# Nanobody mutations against a bacterial nucleotidyltransferase domain

This site asks a binder to handle two kinds of chemistry at once. A helical face displays aromatic rings and small alanines, while the neighbouring strand and loop mix hydrophobic side chains with aspartates, whose charges are costly to bury without a partner. The target is a bacterial nucleotidyltransferase domain-containing protein, possibly just one domain of it, and the binder is a nanobody.

Target sequence: MAFQLEKITALAELYGTTRLYLFGSALDNPDEARDIDLACDGISGWKLYELAARLENELNIPFDVVPLSPPNKFTRLIEQRGRRLL

Starting nanobody: QVQLQESGGGLVQAGESLRLSCAASGGTFNIYAMGWFRQAPGKEREFVASIDWSDGSTYAMDFVKGRFTISRDNSKNTLYLQMNSLKPEDTAVYYCAAFMRRLRGGPSAFRVYWGQGTQVTVSS

The predicted pose of the binder on its target:
């Protein structure tokens, strides 16, 4: 998991991500997770889409991606309970 | 769940054109964007172009700008890639991608779904 998180973070930085959170089942049960839930800020549109696709290709696991902007109750919960990677 | 079917690949000579198509079915109301990626032998899959499904705005990488045009036909839920002035370095498997909204009763998330790919081979 630690090596995977370093790679996720490095790729996100490359695409200009300013905030990055891990949440969901990969946070709680990393060995059993079948996908990775990320929340991202600082990028949008095609860059966010390209990052999501690049992550899946590099790590061979599906990613669910949540934009942190605009903020809502769910994004605030992620900020409270998620693991900040960037 | 969305199904993506690419077509239009083949073998062509340098300088010729090809048009790729990707038909989307299943869950098409949930598409945020669609795009094309390619993977040459021994290389990482790379982004080529995308189109935002809500407003139709497009983006293409500089290495294909002016040669490749991404477009769509919303009535058929079909994505196109017009590839002109093809070069041997454009040889790759081309993948259609859909960036799908995942409804959870709360905030939106998205996930990438892939087609099976179509081979494009450009000989000199």
């Amino acid at each position: 998991m630690a090596f995977q998180l370093e790679k996720i973070t490095a790729l996100a930085e490359l695409y200009g991500t300013t905030r990055l959170y891990l949440f969901g089942s990969a946070l709680d049960n990393p060995d059993e997770a079948r996908d990775i839930d990320l929340a991202c800020d600082g990028i949008s549109g095609w860059k966010l889409y390209e990052l999501a696709a690049r992550l899946e290709n590099e790590l061979n696991i599906p990613f669910d991606v949540v934009p942190l902007s605009p903020p809502n109750k769910f994004t605030r919960l992620i900020e409270q309970r998620g693991r900040r990677l960037l | 769940q969305v199904q993506l079917q690419e077509s239009g690949g083949g073998l062509v000579q340098a300088g010729e054109s090809l048009r790729l198509s990707c038909a989307a079915s299943g869950g098409t109301f949930n598409i945020y964007a669609m795009g094309w990626f390619r993977q040459a032998p021994g290389k990482e899959r790379e982004f080529v172009a995308s189109i935002d499904w809500s407003d139709g705005s497009t983006y293409a990488m500089d290495f294909v700008k002016g040669r490749f045009t991404i477009s769509r036909d919303n009535s058929k839920n079909t994505l196109y890639l017009q590839m002109n002035s093809l070069k041997p370095e454009d040889t790759a498997v081309y993948y259609c991608a859909a960036f799908m909204r995942r409804l959870r009763g709360g905030p939106s998330a998205f996930r990438v779904y892939w087609g099976q790919g179509t081979q494009v081979t450009v000989s000199s």

All structures and binding effects here are computational predictions, with no experimental measurement behind them. Numbering runs sequentially along each chain and follows no antibody scheme. Each variant mutates the current lead, initially the starting nanobody, and is compared with it.

## Phe99→Arg

Phe99→Arg is evaluated for its effect on binding, and the predicted call is strongly unfavorable. In the starting design, this CDR3 phenylalanine rests against Tyr49 on the target helix. With arginine, the complex cannot be modelled reliably. Trading a ring-to-ring contact for a flexible, charged chain is a plausible cause.

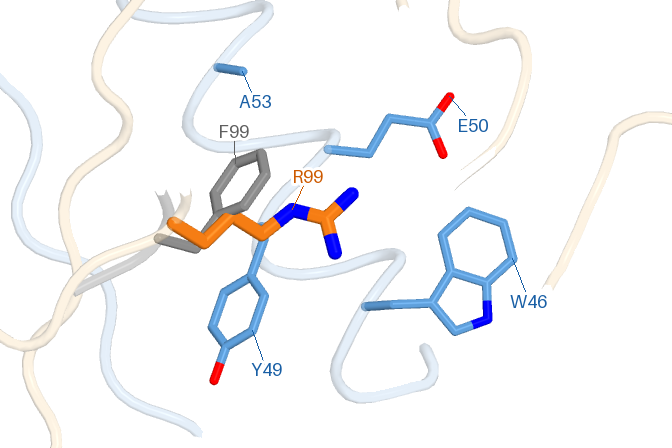
Phe99→Arg near target Trp46, Tyr49, Glu50 and Ala53, with the old side chain gray, the new one orange and target residues blue. The close-ups each come from a single predicted structure, whose polar contacts are dashed; only those that persist from model to model count as bonds in the text.

## Phe110→Trp

If the binder undergoes Phe110→Trp, its complex is expected to form far less readily. Phe110, in CDR3, nestles among target Leu48, Tyr49, Ala52 and Val65, where helix meets strand, and its backbone hydrogen-bonds to that of Val65. Tryptophan yields no trustworthy placement of the nanobody. Aromatic character alone is evidently insufficient, and the double ring may be too large.

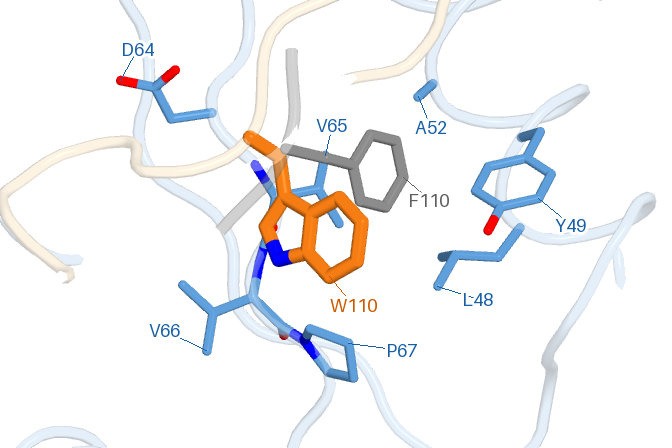
Phe110→Trp laid onto the earlier design's pose, near target Leu48, Tyr49, Ala52 and Val65.

## Phe110→Glu

The predicted binding outcome for Phe110→Glu, relative to the current lead, is a large loss. The modelled arrangement is again uncertain. Glutamate would put a carboxylate in the ring's hydrophobic surroundings, close to target Asp64, probably sacrificing both packing and hydration. The binder keeps Phe110.

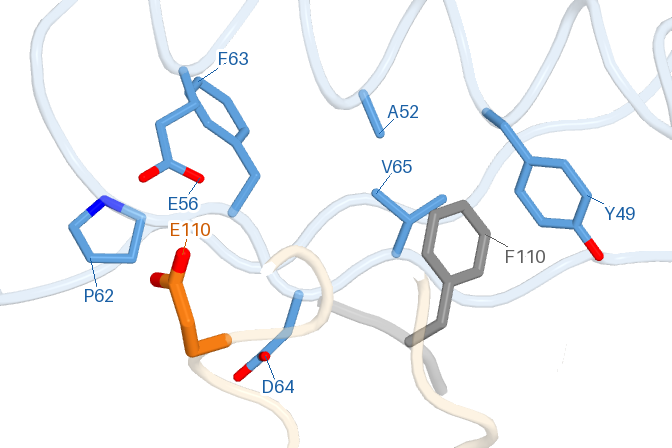
Phe110→Glu laid onto the earlier design's pose, near target Tyr49, Ala52, Asp64 and Val65.

## Val112→Ile

For Val112→Ile, the computed call on binding is favorable. Both side chains at this CDR3 position lie against target Ala52 and Ala53. Alanines leave a low, nonpolar patch on a helix, and isoleucine's extra carbon may cover it more fully. The gain comes even though binder Arg104 loses its salt bridge to target Asp37. This variant becomes the current lead.

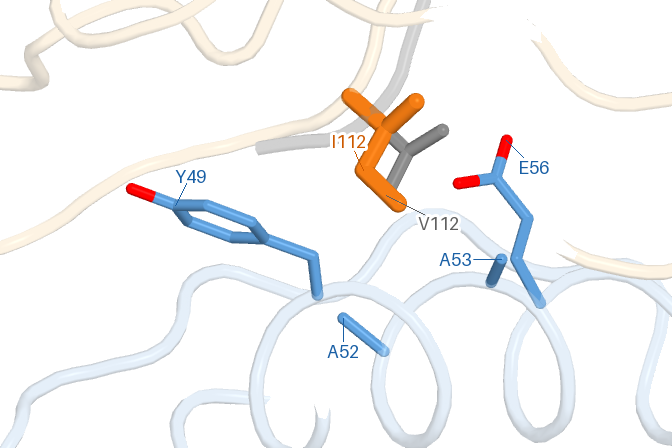
Val112→Ile beside target Tyr49, Ala52, Ala53 and Glu56.

## Phe99→Leu

With Phe99→Leu, the complex is predicted to form much less readily. The phenylalanine's contact with target Tyr49 gives way to a model too uncertain to interpret. Leucine preserves hydrophobicity yet fares poorly, as arginine does, which suggests that the ring's flat shape or reach matters. Phe99 stays.

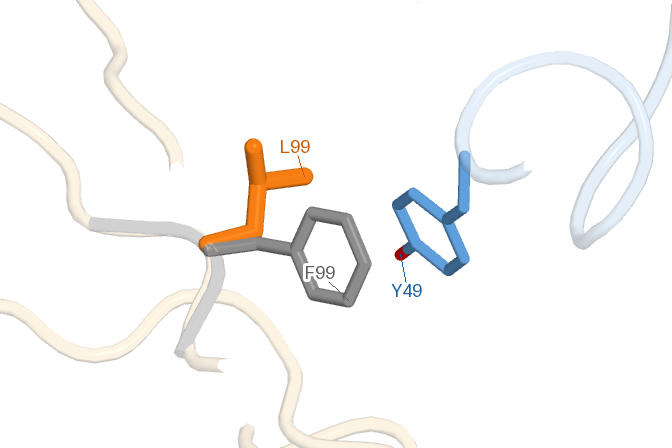
Phe99→Leu laid onto the earlier design's pose, next to target Tyr49.

## Tyr59→Leu

Against the current lead, Tyr59→Leu is a large predicted loss. This CDR2 tyrosine both leans on target Trp46 and hydrogen-bonds to it, whereas leucine only grazes target Gly45. Binder Phe110 also loses its packing against target Val65. The ring and hydroxyl vanish together, so their contributions cannot be separated, but the tyrosine seems to help seat the wider interface.

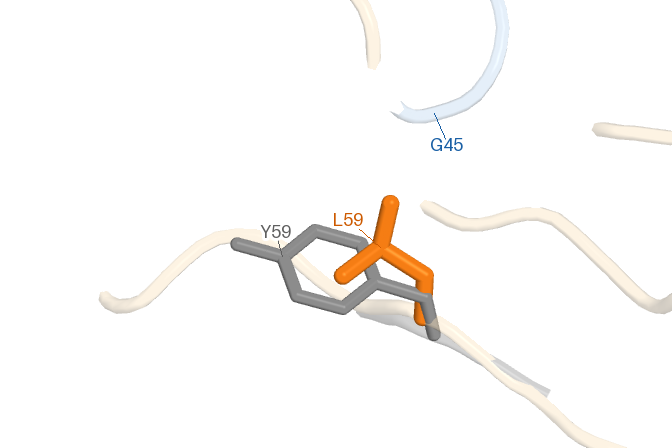
Tyr59→Leu near target Gly45, with the old binder laid onto the new pose.

## Arg111→Leu

Arg111→Leu draws a strongly unfavorable binding prediction. The CDR3 arginine lies along target Asp35 and Pro62 and forms salt bridges with Asp35 and Asp64. With leucine, no dependable binding geometry emerges. A hydrocarbon can mimic part of arginine's stem but cannot compensate the carboxylates, which likely explains the result.

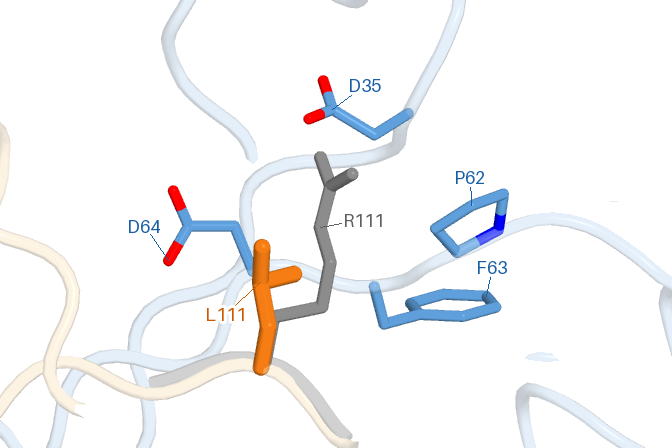
Arg111→Leu near target Asp35, Pro62, Phe63 and Asp64.

## Tyr32→Arg

If the binder takes on Tyr32→Arg, its complex is expected to form more readily. In CDR1, ring packing against target Tyr49 is replaced by a hydrogen bond to the same residue. Elsewhere, binder Ala109 gains contact with target Val66, and framework Trp114 hydrogen-bonds to target Glu56. The benefit could therefore come from a small resettling of the interface and need not lie in arginine's own bond. Arg32 joins Ile112 in the current lead.

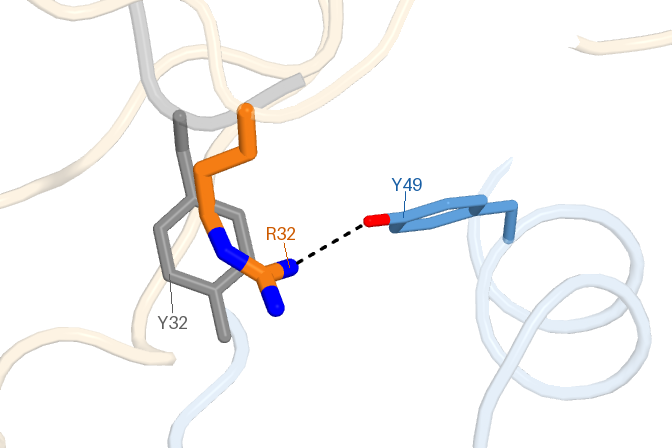
Tyr32→Arg beside target Tyr49.

## Ser50→Met

The computed outcome for Ser50→Met is a large loss in binding. The small CDR2 serine only brushes target Trp46. Methionine presses against target Gly45, Trp46 and Tyr49, but the nanobody adopts a different pose. The longer chain probably does not fit the original arrangement, so its added contacts come at the expense of the overall fit. Ser50 is retained.

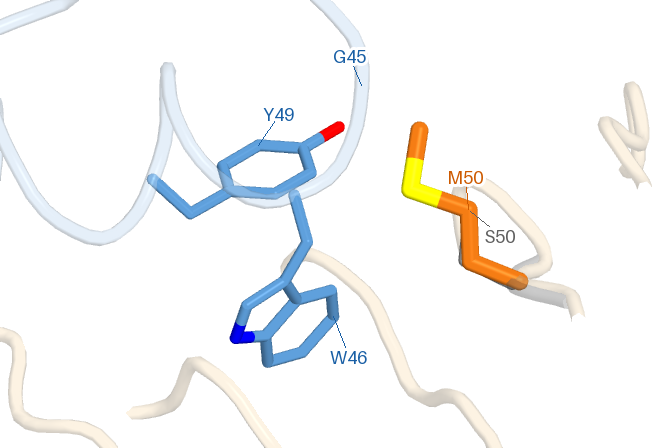
Ser50→Met near target Gly45, Trp46 and Tyr49, with the old binder laid onto the new pose.

## Arg102→Tyr

Evaluated for binding, Arg102→Tyr is predicted to be strongly unfavorable. Arg102, in CDR3, makes a salt bridge with target Asp64, while tyrosine finds no consistent partner on the target. Binder Arg104 and Arg111 also pair with this aspartate in the current lead, but apparently cannot make up for the missing arginine.

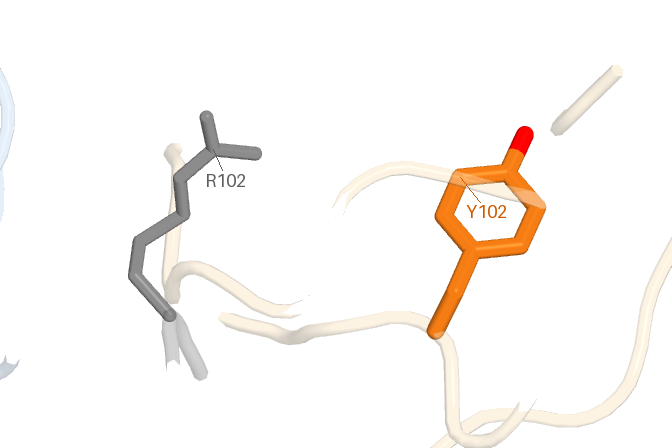
Arg102→Tyr with the old binder laid onto the new pose and no target residue close enough to draw.

## Gly105→Leu

With Gly105→Leu, the modelled complex forms more readily. The CDR3 glycine makes only glancing contact with target Val66, Asn72 and Phe74, whereas leucine settles against target Asp64. A carboxylate is no natural partner for leucine, so the benefit more likely comes from filling vacant space or restricting a flexible loop. Leu105 is carried forward with Arg32 and Ile112.

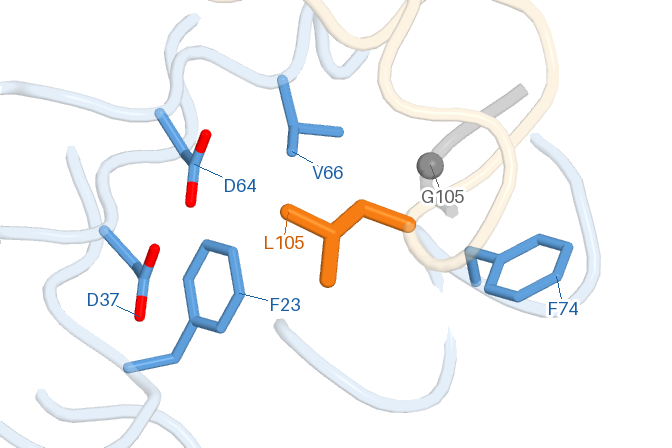
Gly105→Leu among target Phe23, Asp37, Asp64, Val66 and Phe74.

## Ala109→Leu

Relative to the current lead, Ala109→Leu is a large loss in predicted binding. The CDR3 alanine sits on target Val66. Leucine keeps that contact and also reaches target Phe23, Asp64 and Phe74, but binder Leu105 loses its contact with Asp64. The two leucines may be competing for the same space, in which case extra hydrophobic surface only crowds the loop. Ala109 stays.

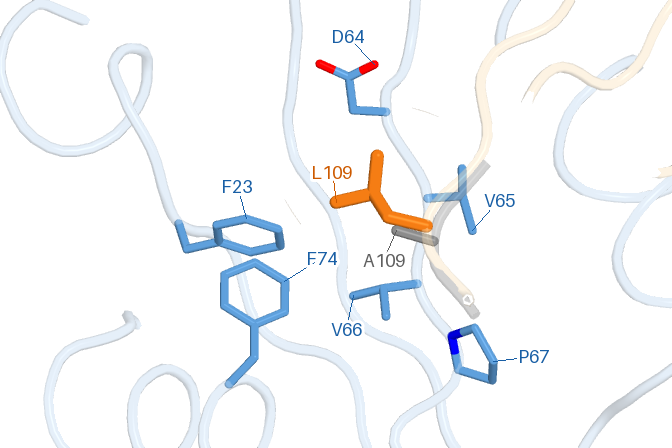
Ala109→Leu among target Phe23, Asp64, Val66 and Phe74.

## Leu105→Lys

The predicted call for Leu105→Lys is neutral. Lysine replaces simple packing against target Asp64 with salt bridges to Asp37 and Asp64. Binder Arg102 gains packing against Asp64, and binder Pro107 against target Asn72. Meanwhile, the salt bridge from framework Glu44 to target Arg54 disappears, as does the contact between binder Ala109 and target Val66. These changes may offset one another, and the current lead keeps leucine.

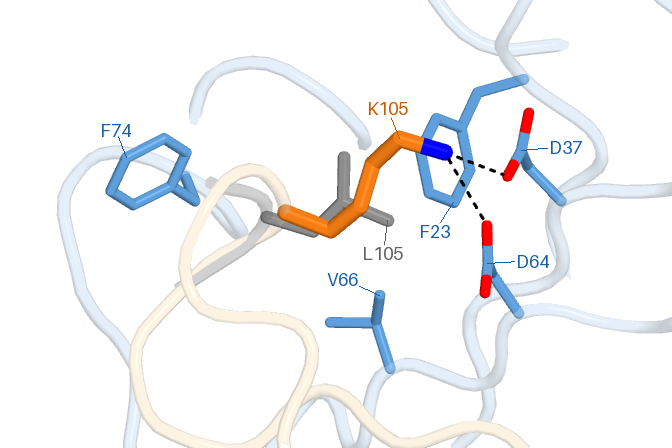
Leu105→Lys near target Asp37 and Asp64, with Phe23, Val66 and Phe74 alongside.

## Ser108→Tyr

If the binder undergoes Ser108→Tyr, its complex is expected to form about as readily. The CDR3 serine touches target Pro67, and tyrosine extends the contact to Pro70. Aromatic rings often pair well with prolines, but this spot may be too exposed for the added contact to matter. The mutation is not adopted.

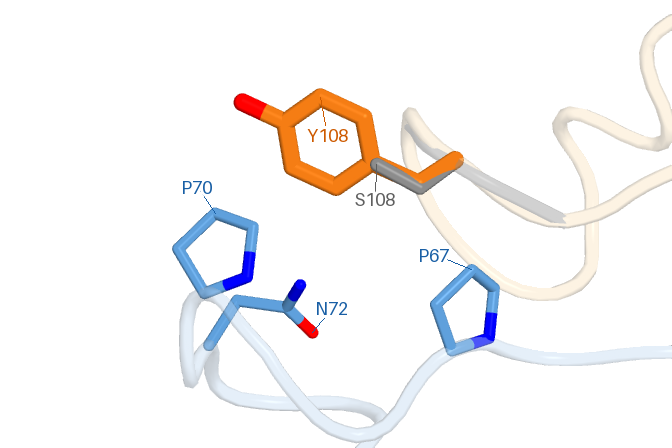
Ser108→Tyr near target Pro67, Pro70 and Asn72.

## Phe110→Ala

The modelled binding outcome for Phe110→Ala is a large loss. Alanine holds no lasting contact with the target, and the nanobody changes pose. Gone are the packing against target Leu48, Tyr49, Ala52 and Val65 and the backbone hydrogen bond, which alanine could in principle still make. Together with the tryptophan and glutamate variants, this suggests that a well-fitted ring holds the backbone in place.

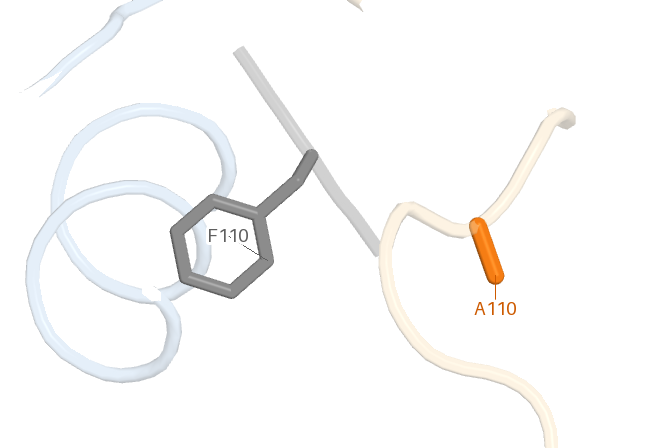
Phe110→Ala with the old binder laid onto the new pose and no target residue close enough to draw.

## Arg32→Leu

Arg32→Leu is evaluated against the current lead, and the computed call is neutral. The hydrogen bond to target Tyr49 is lost, and leucine makes only faint contact with that residue. Neither the bond nor the positive charge therefore appears necessary. The earlier gain may owe more to removing the binder's tyrosine, although the contacts do not show why. Arg32 remains.

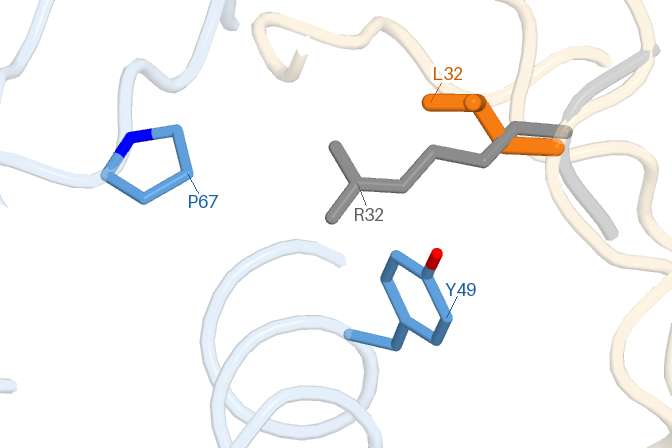
Arg32→Leu near target Tyr49 and Pro67.

## Leu105→His

With Leu105→His, the complex is predicted to form about as readily. Histidine keeps the packing against target Asp64, adds Phe23, and hydrogen-bonds to Asp37 and Asp64. Binder Arg102 and Arg111 gain packing against target Asp64 and Pro62 respectively, while binder Ala109 loses touch with target Val66. Since leucine, lysine and histidine fare alike, having a substantial side chain here seems to matter more than its chemistry. Leu105 stays.

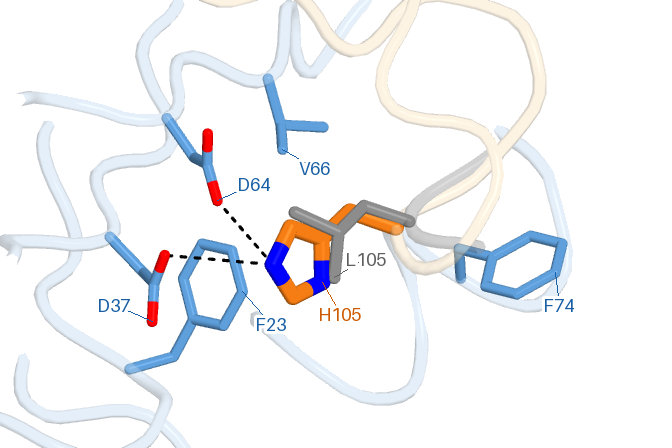
Leu105→His among target Phe23, Asp37, Asp64, Val66 and Phe74.

## Arg111→Tyr

For Arg111→Tyr, the expected binding outcome is a large loss. Arginine's salt bridges to target Asp35 and Asp64 disappear, tyrosine keeps no stable hold on the target, and the pose changes. A ring with a hydroxyl does not substitute any more than leucine does, pointing to a need for positive charge at the end of a long side chain.

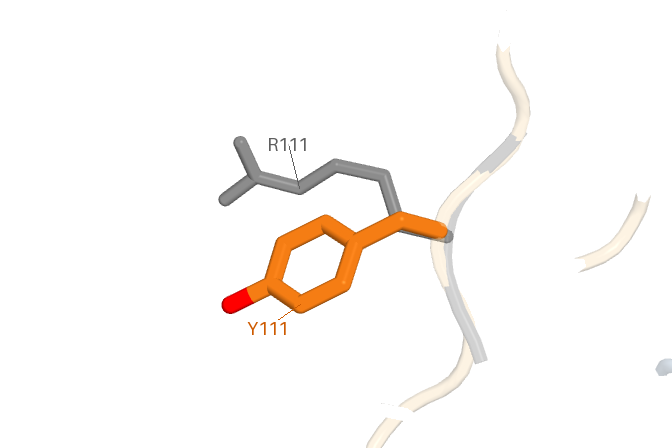
Arg111→Tyr with the old binder laid onto the new pose and no target residue close enough to draw.

## Arg32→Lys

Arg32→Lys receives a neutral binding prediction. Lysine lies against target Tyr49 without arginine's hydrogen bond. This agrees with the leucine variant, as the position seems to accept several nonaromatic side chains. The current lead is unchanged.

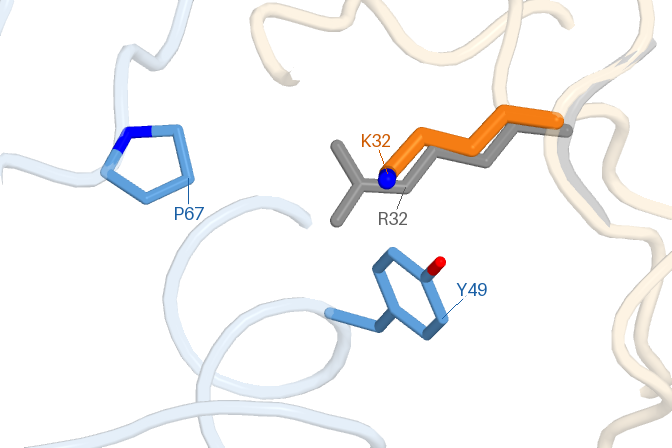
Arg32→Lys near target Tyr49 and Pro67.

## What this target wants from a binder

The best design overall carries Tyr32→Arg/Gly105→Leu/Val112→Ile. It is predicted to bind far better than the starting nanobody, and its interface is modelled with confidence.

Final nanobody: QVQLQESGGGLVQAGESLRLSCAASGGTFNIRAMGWFRQAPGKEREFVASIDWSDGSTYAMDFVKGRFTISRDNSKNTLYLQMNSLKPEDTAVYYCAAFMRRLRLGPSAFRIYWGQGTQVTVSS

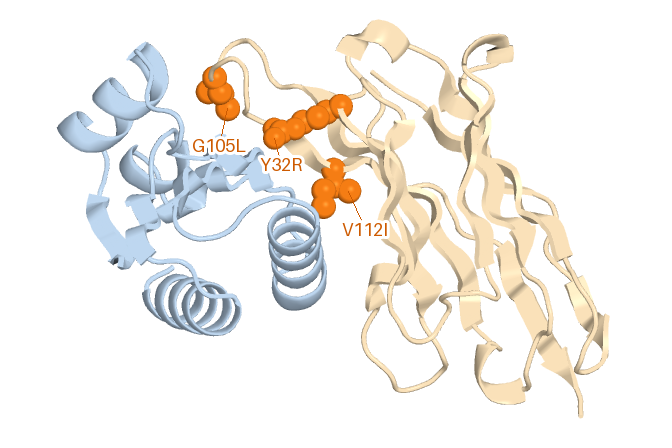
The whole final complex, with the target pale blue, the binder pale orange and the side chains that differ from the start as orange spheres.

On the hydrophobic part of the site, the predictions favor closely fitted aromatic rings: binder Phe110 between helix and strand, with its backbone bonded to target Val65, Phe99 against target Tyr49, and Tyr59 against target Trp46. Isoleucine at binder position 112 is preferred to valine over target Ala52 and Ala53. Framework Phe37, Phe47 and Trp114 also cover the helix, though no variant tests them.

On the acidic part, the predictions favor keeping binder Arg102 and Arg111, both paired with target Asp64 and the latter also with Asp35. Binder position 105 does better with leucine than with glycine, and lysine or histidine serves about equally well. Position 32 prefers arginine to tyrosine and accepts leucine or lysine, while position 108 takes serine or tyrosine.

The predictions argue against replacing those three aromatic rings, swapping Arg102 or Arg111 for uncharged residues, and adding bulk at binder Ser50 or Ala109. Extra contacts alone do not improve predicted binding here, and added size seems to help only where the existing pose has room for it.